The starting design was a nanobody that laid its CDR3 along a strand of the target, a bacterial ABM domain-containing protein, while CDR1 and CDR2 reached the neighboring helices. None of the binders described here was made or assayed; their structures and binding effects are predictions.

Target sequence: MILIITRMKVVSEKRRELSQAIASLSSSIKTEKGCRRCDFCQSIDDENRLFLLEEWDTQENLMAHMKSEHFRVIRGAMNLLTEPYERVFHTVFHPKGMEGI

Starting nanobody: EVQLVESGGGVVQPGGSLRLSCAASGFTFWLSQMYWYRQAAGIERELIASIQFDGYGRYVKSVKGRFTISRDNSENTMYLQMNSLRAEDTGLYYCAKDKGNRHYNGLRSASDLDYWGQGTLVTVSS

Residues are numbered sequentially along each chain, not by an antibody scheme. In CDR3, Asn101, His103 and Asn105 formed backbone hydrogen bonds with the target's Phe89, Arg87 and Tyr85, respectively. Between them, Arg102 paired with target Glu86, and Tyr104 lay across target Pro84, Tyr85 and Glu86. In CDR1, Trp30 rested among the target's Ile2, Gln59, Leu62 and Met63, and Leu31 met its Phe89. In CDR2, Phe53 sat against target Met66, Phe71 and Phe89, while Asp54 formed a salt bridge with target Arg75. Each mutant was built on and compared with the reference, meaning the best design so far.

H103F was predicted to destabilize the complex. Phenylalanine kept the backbone hydrogen bond to target Arg87 but lost histidine's contact with target Phe89. The binder's Trp30, Phe53 and Arg102 also lost some packing, suggesting that a larger, nonpolar ring in the middle of CDR3 disturbed the wider fit.

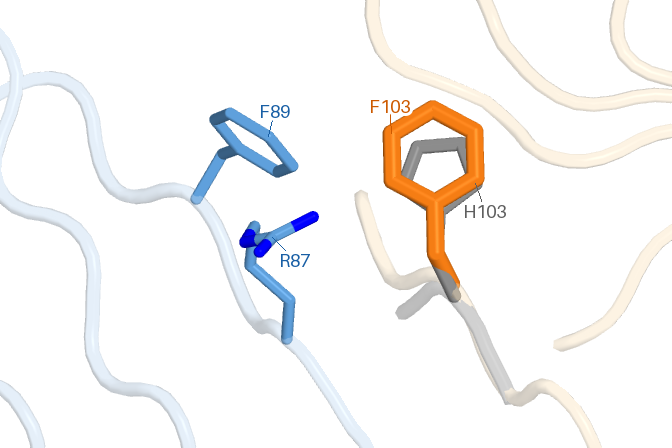
H103F is shown with the old side chain in gray, the new one in orange, and target Arg87 and Phe89 in blue. Here and below, any dashes link polar atoms that lie close in one sampled model; a bond that most other predictions lack is treated as absent in the text.

R102Y came out behind in the prediction. Tyrosine still lay against the target's Glu86 and Val88, but a neutral hydrogen bond replaced the salt bridge to Glu86. Binder Asn105 also lost its hydrogen bond to target Asn79. A positive charge probably suited this acidic spot on the strand better.

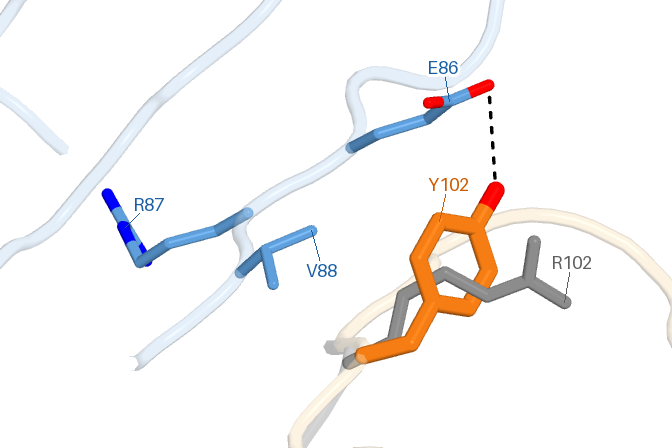
R102Y is shown beside target Glu86, Arg87 and Val88.

With D54Y, predicted binding was weaker. This CDR2 position gave up its salt bridge to target Arg75 for contact with target Met66 and Phe71, and the neighboring binder Phe53 shifted from Phe71 toward target Leu62 and Met63. The added hydrophobic contact apparently did not repay the lost charge pair.

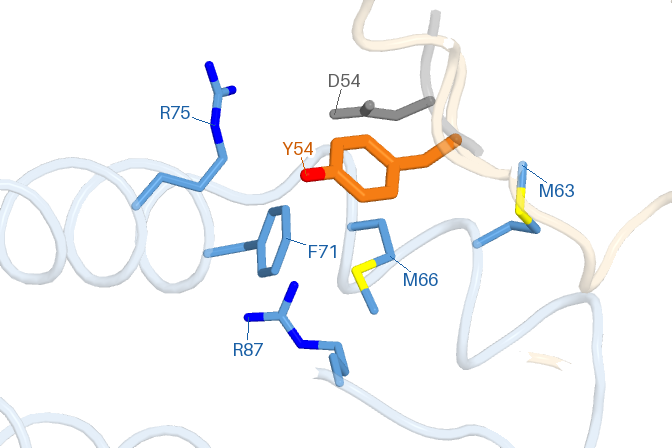
D54Y appears among target Met63, Met66, Phe71, Arg75 and Arg87.

The double mutant H103W/G106L was predicted to bind more weakly. Tryptophan kept the backbone bond and spread over the target's Met66, Phe71, Arg87 and Phe89, while leucine pressed against target Pro84, which glycine had only grazed. However, binder Phe53 lost target Phe89, and binder Tyr104 lost target Pro84 and Tyr85. The larger residues may have displaced their neighbors, though their separate effects were unresolved.

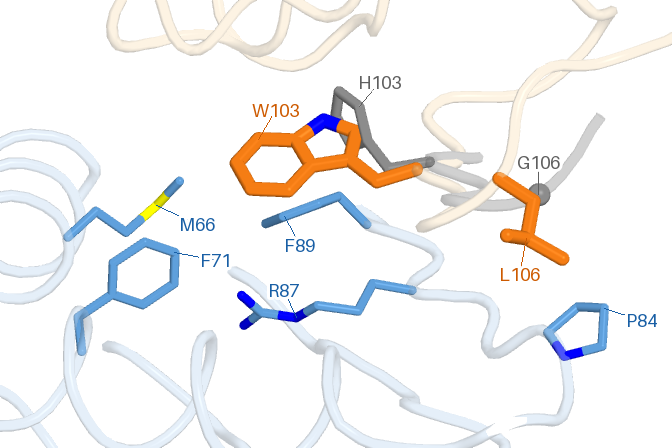
H103W/G106L is shown with target Met66, Phe71, Pro84, Arg87 and Phe89.

G100E was predicted to stabilize the complex and became the reference. Glycine at this CDR3 position had made no lasting contact, and glutamate only brushed target Val88. Farther along the loop, Asn105 gained contact with target Pro84. These small changes did not clearly explain the gain, although replacing a flexible glycine might have steadied the loop.

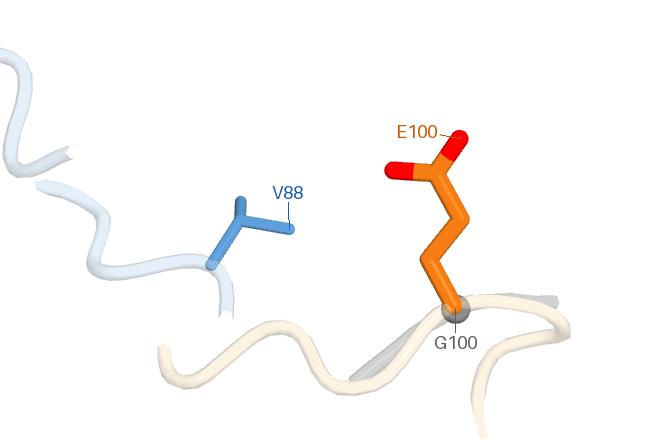
G100E is shown near target Val88.

On that background, N105F came out behind in the prediction. Phenylalanine retained backbone pairing and contact with target Tyr85, but could not reproduce asparagine's side-chain hydrogen bonds to target Asn79 and the Tyr85 backbone. Contact with target Pro84 disappeared too, and binder Tyr104 drew away from target Tyr85 and Glu86. The position seemed to favor a compact polar group.

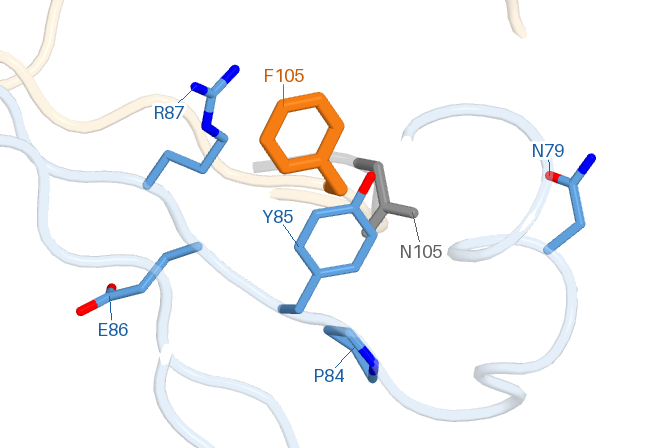
N105F appears with target Asn79 and the stretch from Pro84 to Arg87.

G106E made predicted binding much weaker. Glutamate settled against target Pro84, while binder Tyr104 lost its hold on target Pro84 and Tyr85, and binder Trp30 lost target Met63. Tyr104 had suffered the same losses in the mutant carrying G106L, so glycine may have provided room or a backbone shape that this end of CDR3 needed.

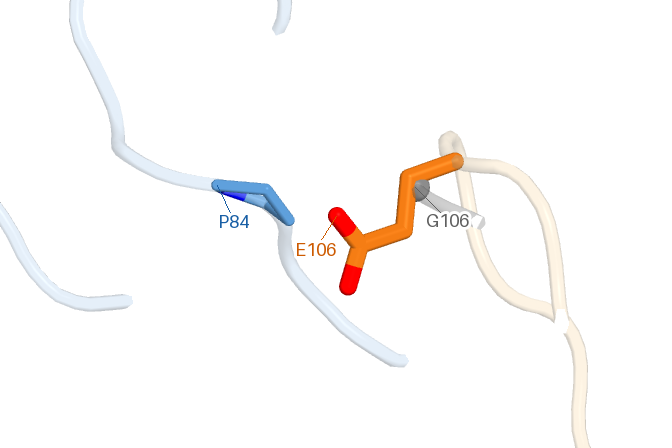
G106E is shown next to target Pro84.

D54E left predicted binding about the same, and aspartate was retained. The longer side chain reached target Phe71 and formed its salt bridge with target Arg87 in place of Arg75. Considered alongside D54Y, this suggested that having an acid paired with an arginine mattered more than which arginine it found.

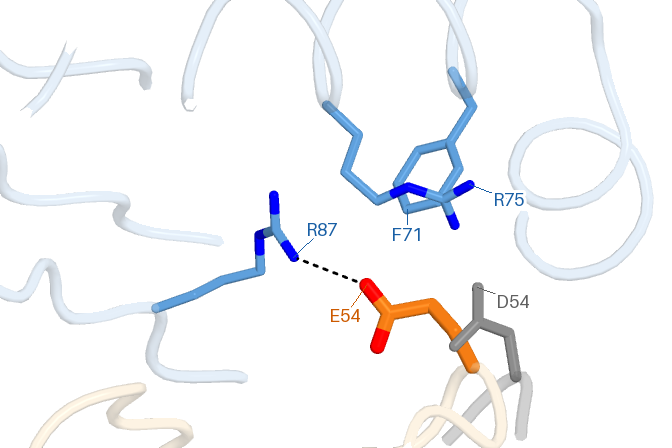
D54E appears with target Phe71, Arg75 and Arg87.

The E100S mutant was predicted to bind more weakly than the reference. Serine lost the glancing contact with target Val88, although binder Asp54 and His103 gained packing against target Phe71 and Arg87, respectively. The contacts again offered little explanation, but the result suggested that glutamate contributed something beyond simply replacing glycine.

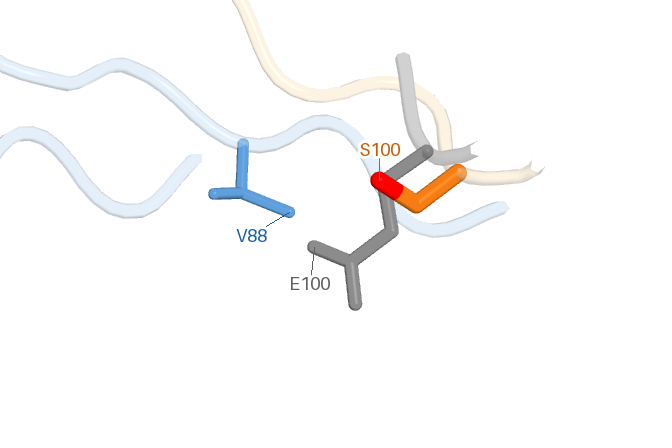
E100S is shown near target Val88.

W30N, in CDR1, was predicted to destabilize the complex. Asparagine preserved a hydrogen bond to target Gln59 but gave up tryptophan's packing against the target's Ile2, Gln59, Leu62 and Met63. New contacts from binder Leu31 and Phe53 did not make up the difference. This largely hydrophobic patch appeared to need more cover than a small amide could give.

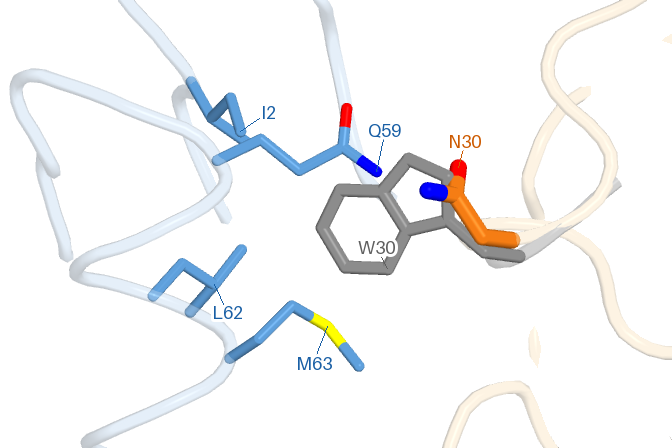
W30N is shown among target Ile2, Gln59, Leu62 and Met63.

For W30Y/R102Y, predicted binding was weaker. Of tryptophan's partners on the target, Tyr30 touched only Gln59, without the hydrogen bond, and Tyr102 again replaced the salt bridge to target Glu86 with a hydrogen bond. Because R102Y had already been unfavorable in the starting design, the loss could not be assigned to W30Y.

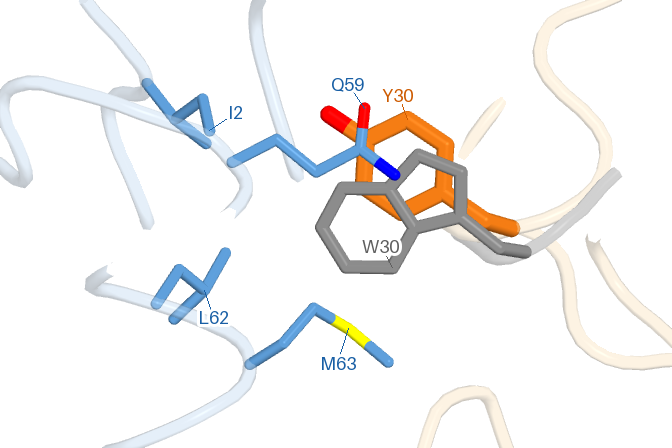
The W30Y mutation of the pair appears with target Ile2, Gln59, Leu62 and Met63.

W30F/N105F fell behind the reference in the prediction. Phe30 lay against target Gln59 and Met63 but lost Ile2, Leu62 and the hydrogen bond to Gln59. Phe105 again lacked asparagine's side-chain hydrogen bonds, and binder Tyr104 again separated from target Tyr85 and Glu86. The CDR3 changes resembled those of N105F alone, which might have been enough to account for the result.

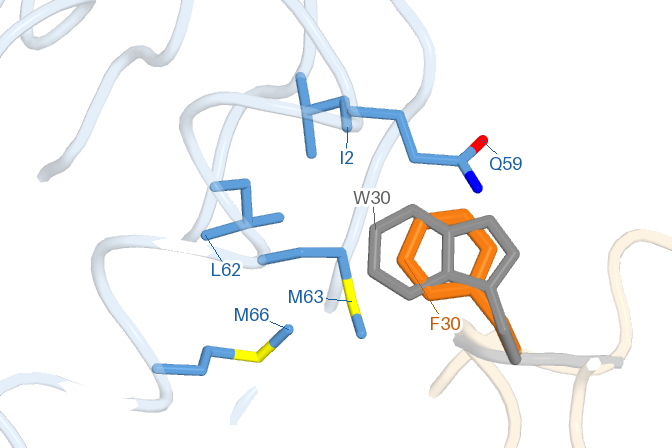
The W30F mutation of the pair is shown with target Ile2, Gln59, Leu62, Met63 and Met66.

W30F alone was about level with the reference in predicted binding, so tryptophan stayed. The smaller ring again contacted only target Gln59 and Met63, with no hydrogen bond. This pointed to N105F as the liability in the preceding pair. Since asparagine had kept the hydrogen bond yet fared worse, nonpolar cover probably mattered more at position 30.

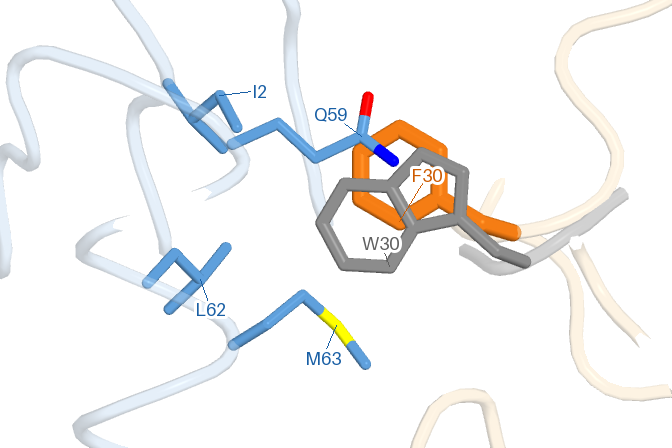
W30F appears among target Ile2, Gln59, Leu62 and Met63.

N105L was predicted to destabilize the complex severely. Leucine still touched target Tyr85, but all of asparagine's hydrogen bonds were gone, including the backbone pairing that phenylalanine had preserved. Binder Tyr104 also lost target Tyr85 and Glu86. Fraying at this end of the paired strands could explain the larger penalty.

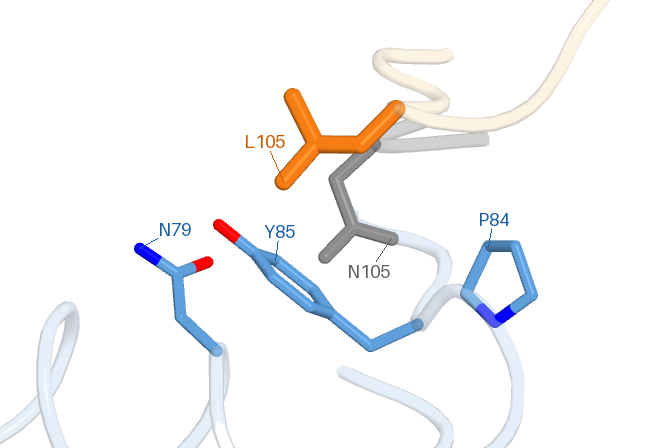
N105L is shown beside target Asn79, Pro84 and Tyr85.

H103N came out ahead in the prediction and joined G100E in the reference. Asparagine kept the backbone bond to target Arg87 and, like phenylalanine earlier, lost the contact with target Phe89, so that contact was evidently dispensable. This time binder Trp30 gained target Met66, and binder Phe53 gained Arg87. A smaller polar residue may have let the other loops settle closer.

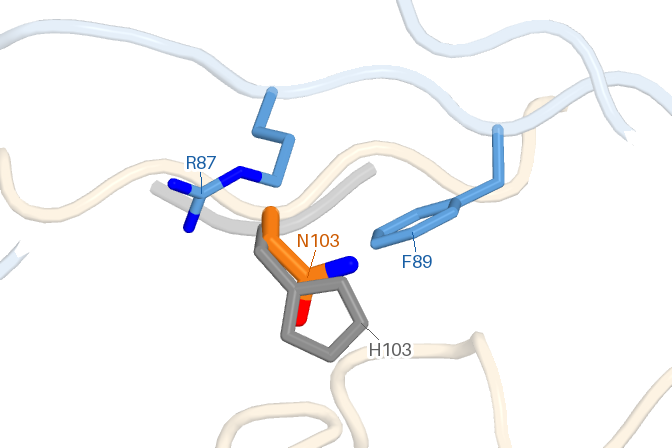
H103N appears with target Arg87 and Phe89.

Adding Q52E weakened predicted binding, and the reference was unchanged. Glutamine at this CDR2 position had had no consistent partner, whereas glutamate formed a salt bridge with target Arg75. Binder Asn105 also recovered its hydrogen bond to target Asn79, which the new reference lacked. These apparently favorable contacts did not explain the outcome.

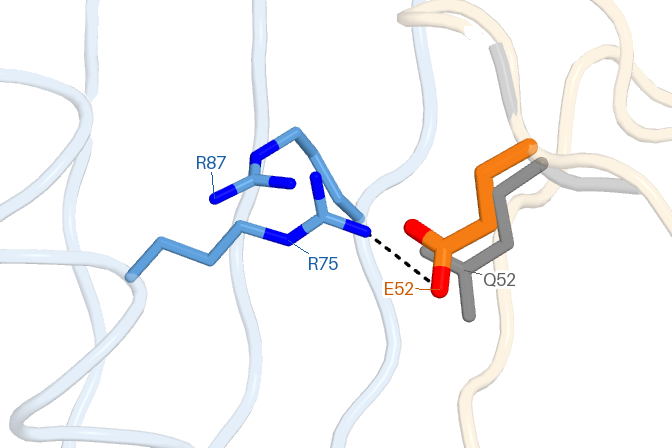
Q52E is shown with target Arg75 and Arg87.

N105S made no appreciable difference to predicted binding and left the reference in place. Serine kept both the backbone pairing with target Tyr85 and the side-chain hydrogen bond to that residue's backbone. It lost contact with target Pro84, and binder Tyr104 lost Tyr85. A small hydroxyl group could apparently stand in for the amide where nonpolar side chains could not.

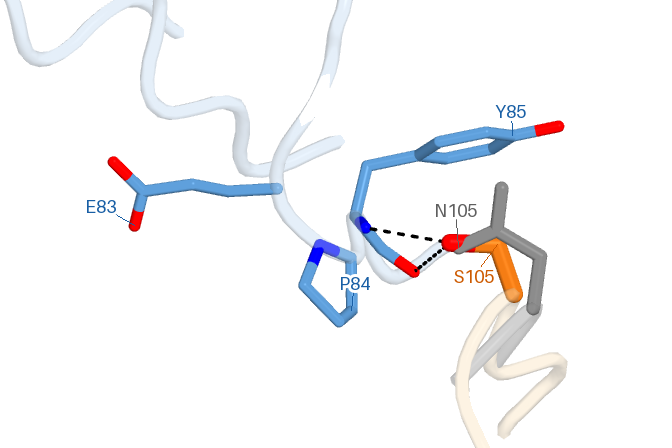
N105S appears beside target Glu83, Pro84 and Tyr85.

Q52E/N105S was predicted to bind more tightly and became the reference. Glu52 paired with target Arg75 as before, but now also lay against target Tyr85 and hydrogen-bonded to it, while Ser105 kept its bonds to the Tyr85 backbone. Binder Tyr56 gained contact with target Arg75 and Asn79. Against this, binder Tyr104 lost Tyr85, and binder Arg58 came close to the similarly charged Arg75. Neither mutation had helped alone; perhaps the smaller serine gave CDR2 room to close around Tyr85.

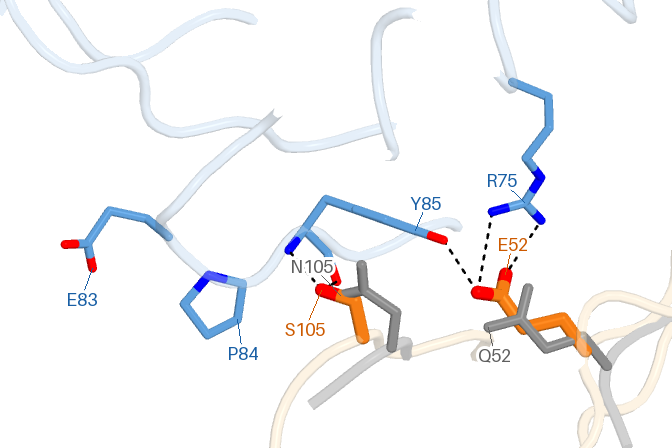
Q52E/N105S is shown with target Arg75, Glu83, Pro84 and Tyr85.

The best design overall carried Q52E/G100E/H103N/N105S. It came out far ahead of the starting nanobody in the prediction, and its interface was modelled with confidence.

Final nanobody: EVQLVESGGGVVQPGGSLRLSCAASGFTFWLSQMYWYRQAAGIERELIASIEFDGYGRYVKSVKGRFTISRDNSENTMYLQMNSLRAEDTGLYYCAKDKENRNYSGLRSASDLDYWGQGTLVTVSS

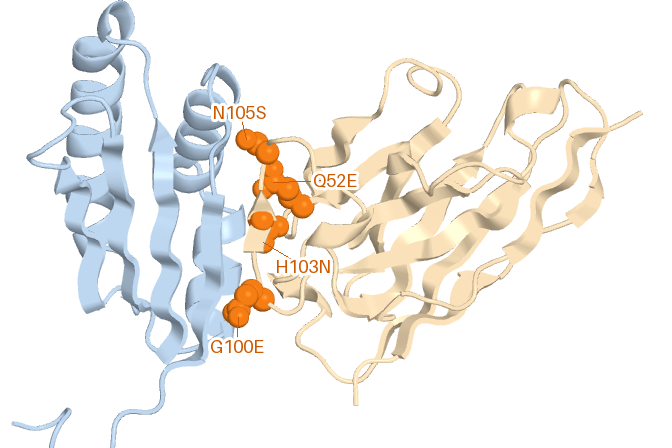
The final complex is shown with the target in pale blue, the binder in pale orange, and the side chains changed by Q52E/G100E/H103N/N105S as orange spheres.

The predictions favored a binder whose residues 101, 103 and 105 paired through the backbone with target Phe89, Arg87 and Tyr85. Along that stretch they preferred arginine at 102 facing target Glu86, a compact asparagine at 103, and a small hydrogen-bonding residue, asparagine or serine, at 105. On either side, glutamate did best at 100, for unclear reasons, and glycine at 106.

Over the target's helices, the favored designs placed tryptophan or phenylalanine at 30 and kept Phe53, which was never varied, against target Met66 and Phe71. An acid at 54 suited the target's arginines, while glutamate at 52 helped only together with Ser105. The changes to avoid were bulky nonpolar residues at 103 or 105, glutamate at 106, a small polar residue at 30, and trading the salt bridges at 54 or 102 for tyrosine contacts. Added contacts alone were a poor guide to predicted binding, especially when neighboring residues lost theirs.